The target is a YceI family protein from Chitinophagaceae, and the sequence used here may be a single domain of it. Its binding site combines a helical stretch, neighbouring loops and a short piece of strand. The binder is a 124-residue nanobody.

Target sequence: MTRINPFRLLIALPLIFAATTISAQPVHKTASYEIVLKGTSNLHDWSMKAAGAGLEANFTVLPTKIASVNPPMIFNLPVKSLKSNESSMDSRAYNALNANKFPNITFRLVSAVTGAATGNHAPVRANGQLTISGTTRDIVLNATTVTNPDGSVQITGTQTIRFSEYGLKAPSFMLGALRCGDELTITYNVRFN

Starting nanobody: QVQLVESGGGLVQAGGSLKVSCAASGRTFSLSDIAWFRQAPGKEREFVSGILDNVFTVYADSVKGRFTISRDNTKNTVSLQMDSLKPEDTAVYYCAAFILIPTEDGYYTEEVYWGQGTQVTVSS

Computed backbone of the complex, before any changes:
């Protein structure tokens, strides 16, 4: 019984259909987030925080049961959601970011690669586009995902940027007596449910 | 619409102490950002000390450890205690309030309101 001509064709057909069914729907999740900006000045260090909800992303669950984020994902952070403990700092930041003309800081995910998991933790390298005050730059985010047993996914990371990279001058006031440093540290903590 | 009045200047010997005060009159939104500047003869006006957002105190390096800024919200005053005074501290001391004024387009502009100044003279 060396000829499997009709059965070869039938076997190949189920393999093709199995491949299409395995590419089933990505898991759509919505998120809450916390963003912390930290910077320096010639007088003191400063910080601002934003929190919100409604960030949406699509995930593929890997055979390791680790969730892997898929494009598209667009994160719009309202500039006026950034708050400090200093109301004057808030207003100055909104002016420096030209918030009325550009009301959102936007991150657009282009691609993401999930690395090898350790337990329910995995590294993610995300390539995306960050837009601040109308200037768009390519950016690479190196984050950590945590895929919990309840199906929730937490993504955390830290990124440094500079005002000058986005064509901005760091804020100053009080006739130049207070001048912010060019470097910002962004810490993000996003929980998808 | 903010008037600032400085008081407490005068003549003092080197090593002595003096307190200058700044009183705001007229109704303002918030005097959360108030600073002291000084100007010696032939020199540019320079930052001395300030209070940001009612709570953060800041000092120029030249006065750290010698000067203390404080605020009395009940009297709407800001004071500068100046200890261990040096002849180099001789200047007219100005109080300044920095007020954010909304613009039509929803931006803010920073306006500065100056007092008339008070003379501090430190003799050797």
């Amino acid at each position: 019984m060396t000829r499997i001509n009709p059965f070869r064709l039938l076997i190949a057909l189920p393999l093709i259909f199995a491949a299409t069914t395995i590419s089933a729907q990505p898991v759509h999740k919505t998120a809450s987030y916390e963003i912390v900006l930290k910077g320096t000045s010639n007088l003191h260090d400063w910080s601002m925080k934003a929190a919100g909800a409604g960030l949406e992303a699509n995930f593929t669950v890997l055979p390791t049961k680790i969730a892997s984020v898929n494009p598209p994902m667009i994160f719009n952070l309202p500039v006026k959601s950034l708050k400090s403990n200093e109301s004057s700092m808030d207003s100055r930041a909104y002016n420096a970011l030209n918030a009325n003309k550009f009301p959102n800081i936007t991150f657009r995910l282009v691609s993401a690669v999930t690395g090898a998991a350790t337990g329910n933790h995995a590294p993610v390298r995300a390539n995306g586009q960050l837009t601040i005050s109308g200037t768009t730059r390519d950016i690479v985010l190196n984050a950590t995902t945590v895929t919990n047993p309840d199906g929730s996914v937490q993504i955390t990371g830290t990124q440094t940027i500079r005002f000058s990279e986005y064509g901005l001058k760091a804020p100053s006031f009080m006739l130049g007596a207070l001048r912010c440093g060019d470097e910002l540290t962004i810490t993000y903590n996003v929980r998808f449910n | 619409q903010v008037q600032l009045v400085e008081s407490g200047g005068g003549l003092v010997q080197a090593g002595g102490s003096l307190k200058v005060s700044c009183a705001a009159s007229g109704r303002t939104f918030s005097l959360s950002d108030i600073a002291w500047f000084r100007q010696a003869p032939g020199k540019e006006r320079e930052f001395v000390s300030g209070i940001l957002d009612n709570v953060f105190t800041v000092y120029a390096d030249s006065v750290k450890g010698r000067f203390t800024i404080s605020r009395d919200n009940t009297k709407n005053t800001v004071s500068l205690q100046m200890d261990s005074l040096k002849p180099e501290d001789t200047a007219v001391y100005y109080c300044a309030a920095f007020i954010l004024i909304p613009t039509e387009d929803g931006y803010y502009t920073e306006e500065v309101y100056w007092g008339q100044g008070t003379q501090v003279t430190v003799s050797s």

All structures and binding outcomes here are computed predictions, not measurements. Numbering runs sequentially along each chain rather than following an antibody scheme. Each design is made from and compared with the template, the best design so far, which begins as the starting nanobody.

## Design 1: position 98

The edit is phenylalanine 98 to lysine, in CDR3, where the ring rests against target Met174 and Leu175. It is expected to make little difference, so the template stays. In a shifted pose, the lysine still touches Leu175 and hydrogen-bonds to the backbone of target Ser172, while binder Asp53 loses its bonds to target Ser87. Gains and losses may cancel.

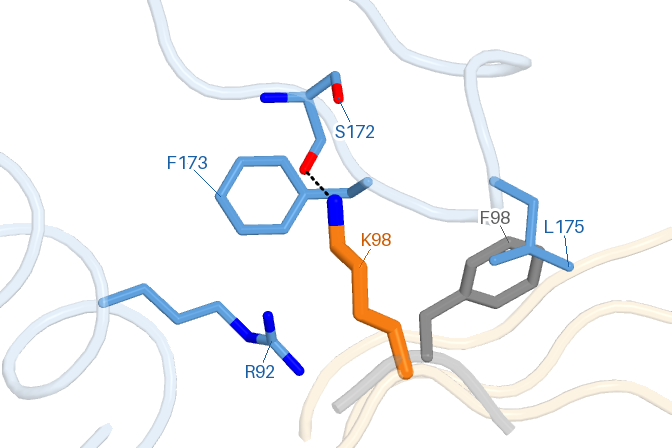
Phenylalanine 98 (gray) to lysine (orange), with target Arg92, Ser172, Phe173 and Leu175 (blue) and the old binder overlaid on the new pose. Here and below, any dashes link polar atoms that lie close in one sampled model; the description keeps to bonds found in a majority of the models.

## Design 2: position 100

Leucine 100 to isoleucine alters a CDR3 residue lying against target Ser88. The expected effect is neutral, and the edit is dropped. Isoleucine touches target Ser91 instead, probably an even trade along the same helix.

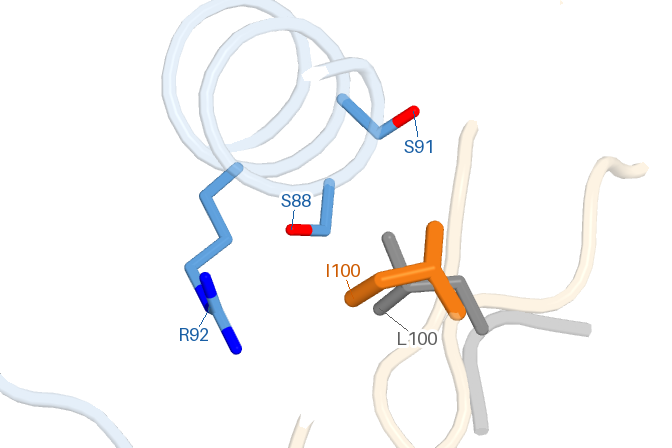
Leucine 100 to isoleucine, with target Ser88, Ser91 and Arg92.

## Design 3: position 52

In CDR2, leucine 52 to phenylalanine enlarges a side chain touching target Met174. This is expected neither to help nor to hurt, and leucine stays. The ring keeps that contact but finds no new partner, which may be why it adds nothing. Hydrogen bonds to target Ser87 and Asn100 are lost elsewhere.

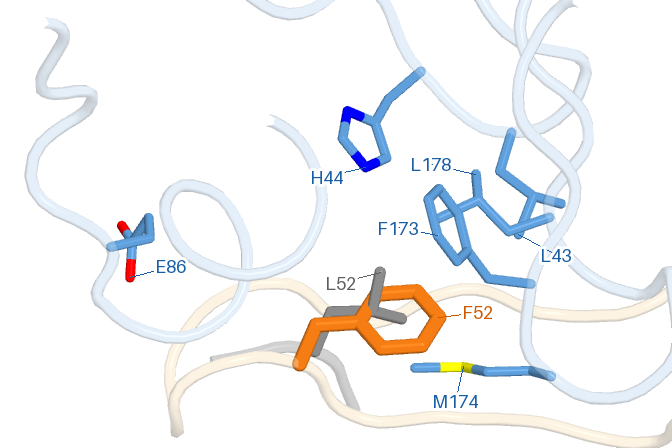
Leucine 52 to phenylalanine, with target Leu43, Glu86, Phe173 and Met174.

## Design 4: position 31

Leucine 31 to asparagine changes a CDR1 residue with no lasting target contact. The edit is expected to help and enters the template. Asparagine only grazes target Ser87, while binder Tyr107 and Tyr108 settle against target Asn95. A polar group may suit this spot better than an unpartnered hydrophobic one, though its own contacts explain little.

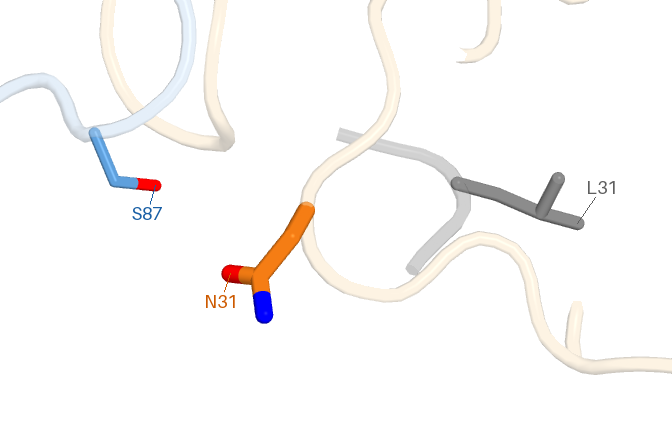
Leucine 31 to asparagine, with target Ser87 and the old binder overlaid on the new pose.

## Design 5: position 33

Aspartate 33 to phenylalanine replaces a CDR1 residue that hydrogen-bonds to target Ser88 and forms a salt bridge with target Arg92. It is expected to hurt and is discarded. The ring lies against target Met174 and Ala177, the pose moves, and binder Leu52 and Asp53 lose contacts. The ring may be too bulky to fit without disturbing its neighbours.

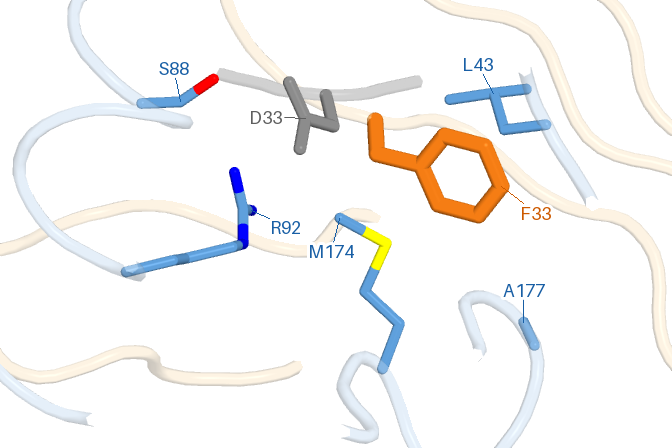
Aspartate 33 to phenylalanine, with target Ser88, Arg92, Met174 and Ala177.

## Design 6: positions 35 and 107

This design pairs alanine 35 to tyrosine, in CDR1, with tyrosine 107 to glutamine, in CDR3. The alanine just reaches target Met174, and the original tyrosine lies across target Asn95, Asn98 and Asn100. Together the edits are expected to hurt badly, so neither is kept. The binder can no longer be placed reliably. Crowding at 35 or loss of the broad ring at 107 could be responsible, but the two cannot be separated.

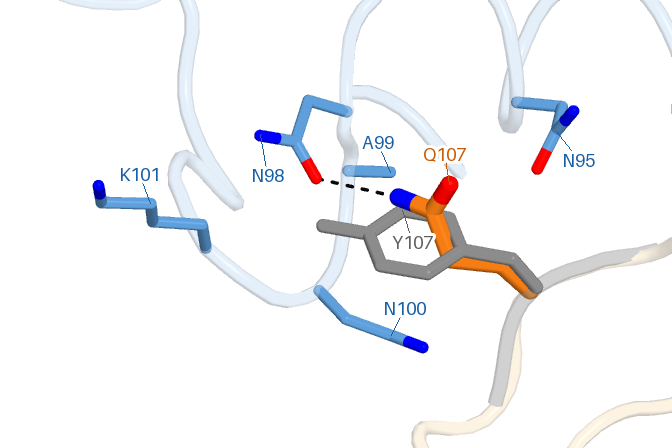
Tyrosine 107 to glutamine, with target Asn95, Asn98 and Asn100.

## Design 7: position 110

Glutamate 110 to arginine reverses the charge of a CDR3 residue that pairs with target Arg92 and hydrogen-bonds to the backbone of target Met174. The reversal is expected to hurt, and glutamate stays. Both interactions vanish, and the new positive charge sits near Arg92. Repulsion probably contributes, even though binder Asp53 picks up a salt bridge to Arg92.

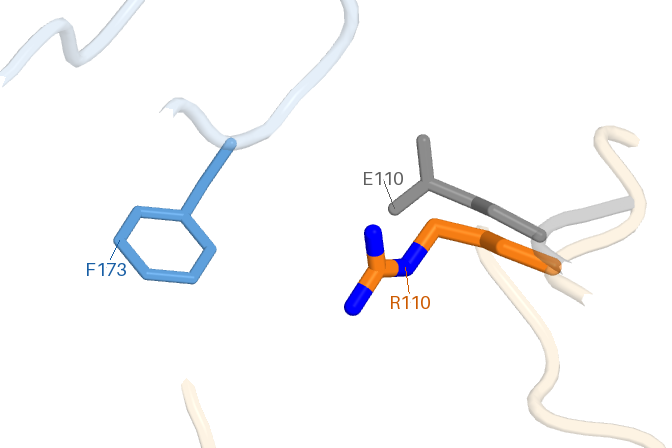
Glutamate 110 to arginine, with target Phe173 and the old binder overlaid on the new pose.

## Design 8: position 53

The edit is aspartate 53 to phenylalanine, in CDR2. The aspartate touches the similarly charged target Glu86 and hydrogen-bonds to the backbone of target Ser87. Little change is expected, and the template stands. The binder repositions, with the ring against target Met89, Arg92 and Phe173. This new packing may be offset by CDR3 losing backbone bonds to target Asn100.

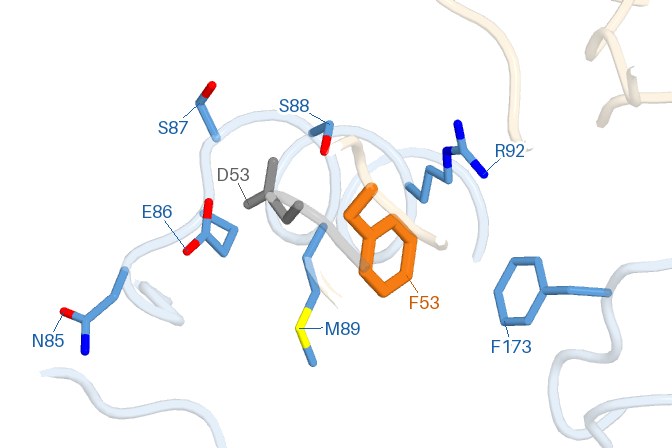
Aspartate 53 to phenylalanine, with target Glu86, Ser87, Met89, Arg92 and Phe173.

## Design 9: positions 58 and 110

Valine 58 to tyrosine, in CDR2, comes with glutamate 110 to tyrosine. The valine touches target Leu43, while the glutamate holds target Arg92 and the Met174 backbone. The pair is expected to hurt greatly and is dropped. No dependable pose emerges. Losing the salt bridge is a plausible cause, as in design 7, but the tyrosine at 58 may also contribute.

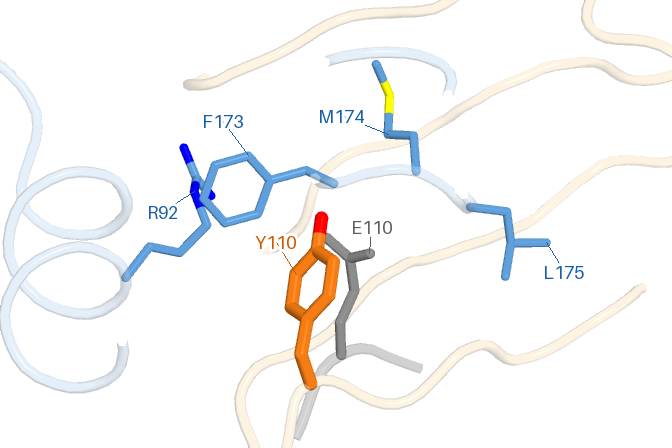
Glutamate 110 to tyrosine, with target Arg92, Phe173, Met174 and Leu175.

## Design 10: position 33

Aspartate 33 to isoleucine replaces the polar partner of target Ser88 and Arg92. This is expected to help, and the design becomes the template. Isoleucine nestles against target Arg92, Phe173 and Met174. Binder Ala35 closes onto Met174, and binder Leu52 switches to target Glu86 and Met89. A medium-sized hydrophobic side chain seems to suit this patch well enough to outweigh the lost salt bridge.

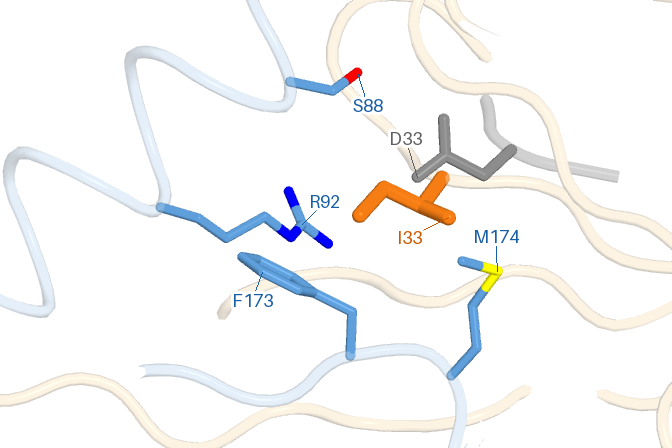
Aspartate 33 to isoleucine, with target Ser88, Arg92, Phe173 and Met174.

## Design 11: position 53

The edit is aspartate 53 to arginine. In this template, the aspartate sits beside target Glu86 and hydrogen-bonds to the backbones and side chains of target Ser87 and Ser88. Arginine is expected to hurt severely and is not kept. It touches only Glu86, without forming a salt bridge. It probably gives up the serine bonds without the compensating packing that phenylalanine finds in the earlier template.

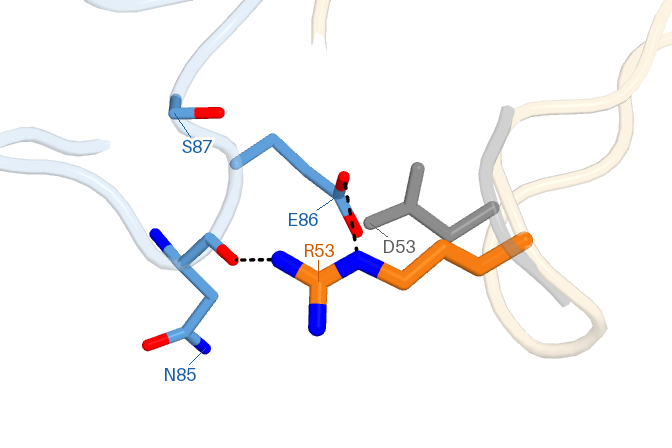
Aspartate 53 to arginine, with target Asn85, Glu86 and Ser87 and the old binder overlaid on the new pose.

## Design 12: position 55

Valine 55 to asparagine changes a CDR2 residue whose backbone hydrogen-bonds to target Glu86. The edit is expected to hurt, so valine remains. Asparagine makes no consistent contact, and binder Asp53 also loses its backbone bond to Glu86. Valine may support the loop shape that presents these backbone groups.

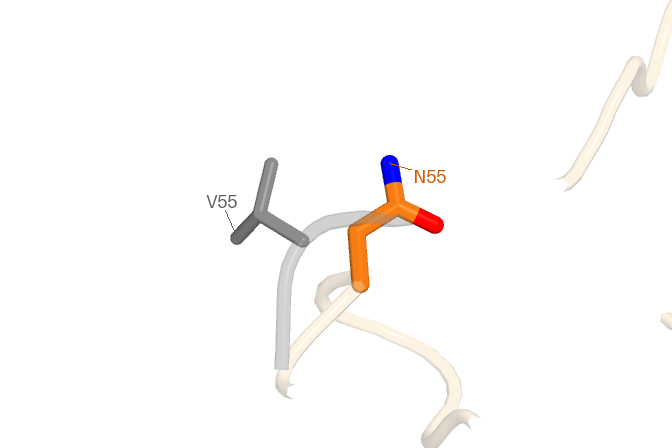
Valine 55 to asparagine, with the old binder overlaid on the new pose and no target residue near enough to draw.

## Design 13: position 35

Alanine 35 to leucine enlarges a side chain now resting on target Met174. It is expected to hurt a great deal and is discarded. Leucine still touches Met174, but binder Phe47 loses that contact, and binder Ile33 parts from target Arg92 and Phe173. The extra volume likely wedges neighbouring residues away from the target.

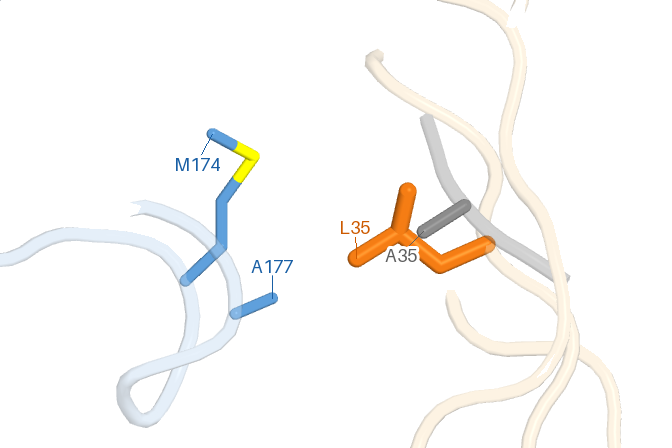
Alanine 35 to leucine, with target Met174 and Ala177.

## Design 14: positions 58 and 99

Valine 58 to phenylalanine is combined with isoleucine 99 to tyrosine, in CDR3. The valine contacts target Leu43 and Met174, and the isoleucine only brushes target Arg92. The combination is expected to help, and both edits join the template. Phenylalanine keeps the valine's partners and adds target His44 and Leu178, while tyrosine still only brushes Arg92. Elsewhere, binder Asn31 and Tyr107 gain hydrogen bonds to target Arg92 and Asn98, respectively. Fuller hydrophobic packing may contribute, but neither edit is tested alone.

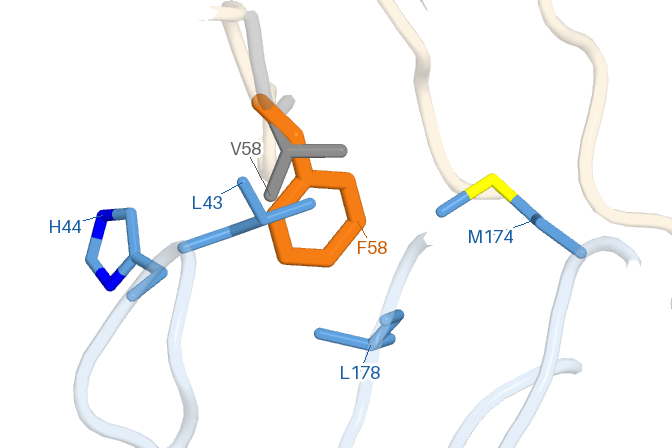
Valine 58 to phenylalanine, with target Leu43, His44, Met174 and Leu178.

## Design 15: position 98

Phenylalanine 98 to methionine changes a residue that touches target Met174 and Leu175 and bonds through its backbone to target Arg92. The edit is expected to hurt sharply, and the ring stays. Methionine keeps Arg92 and Met174 but loses Leu175, and binder Phe56 separates from target His44 and Trp46. Reaching Leu175 from here may matter, since the tolerated lysine does so, although in a different template and pose.

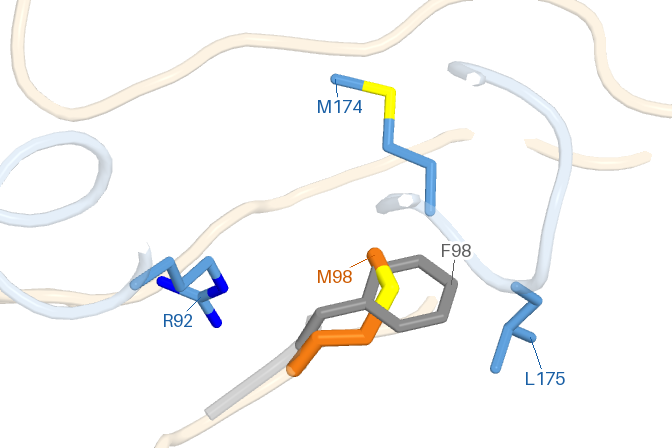
Phenylalanine 98 to methionine, with target Arg92, Met174 and Leu175.

## Design 16: positions 33 and 106

Isoleucine 33 to valine accompanies glycine 106 to alanine, in CDR3. The isoleucine lies against target Arg92 and Met174, and the glycine backbone hydrogen-bonds to target Asn100. These edits are expected to hurt, and neither is retained. Valine keeps only Met174, while alanine loses the Asn100 bond and merely skims target Asn95 and Asn98. Binder Tyr107 also lets go of Asn98. Shorter reach at 33, reduced backbone freedom at 106, or both could explain this.

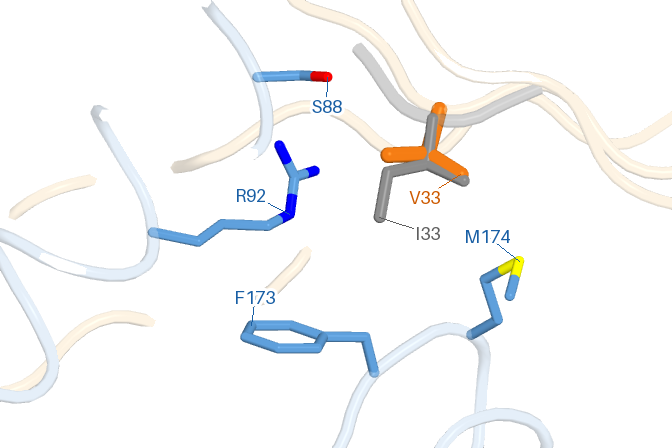
Isoleucine 33 to valine, with target Ser88, Arg92, Phe173 and Met174.

## Design 17: position 33

Isoleucine 33 to phenylalanine enlarges the side chain touching target Arg92 and Met174. It is expected to hurt, leaving the template unchanged. The ring keeps both partners and adds target Ser88, Met89 and Phe173, while binder Phe56 loses target Trp46. The contacts alone do not explain the result, but crowding would fit both this and design 5.

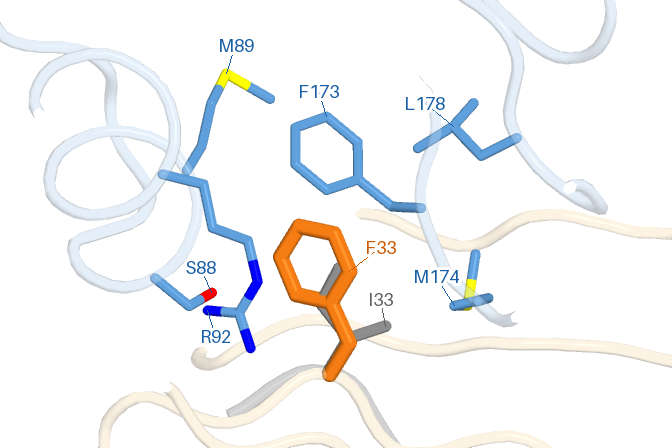
Isoleucine 33 to phenylalanine, with target Ser88, Met89, Arg92, Phe173 and Met174.

## The final design

Design 14 is the best overall, with a confidently modelled interface and much better predicted binding than the start. It carries leucine 31 to asparagine, aspartate 33 to isoleucine, valine 58 to phenylalanine and isoleucine 99 to tyrosine.

Final sequence: QVQLVESGGGLVQAGGSLKVSCAASGRTFSNSIIAWFRQAPGKEREFVSGILDNVFTFYADSVKGRFTISRDNTKNTVSLQMDSLKPEDTAVYYCAAFYLIPTEDGYYTEEVYWGQGTQVTVSS

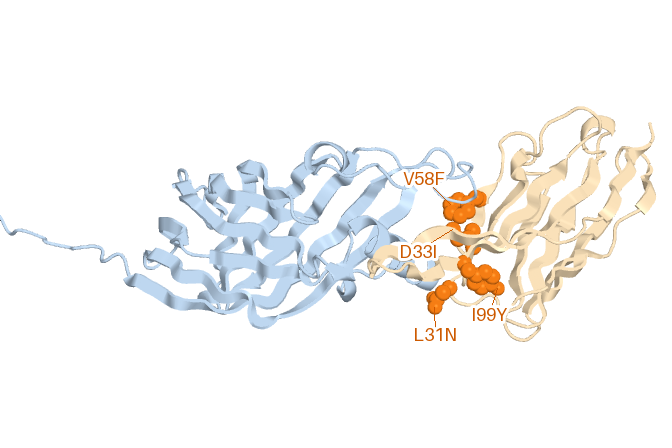
The final complex, with the target pale blue, the binder pale orange and side chains that differ from the start as orange spheres.

## What this target wants

The predictions favor closely fitted hydrophobic side chains around target Met174, Leu175 and Leu43. On the binder, that means medium-sized isoleucine at 33, small alanine at 35 and phenylalanine at 98. Phenylalanine at 58 also covers this surface, though it is supported only together with tyrosine at 99.

Around that patch, they favor polar partners: binder Glu110 for target Arg92, binder Asp53 for target Ser87 and Ser88, and asparagine over leucine at 31. They also favor keeping binder Val55, whose backbone meets target Glu86, and, less certainly, binder Gly106 and Tyr107 beside the target's asparagines.

The changes to avoid, according to the predictions, are a ring at binder position 33, added bulk at 35, asparagine at 55, methionine at 98 and arginine at 53 or 110.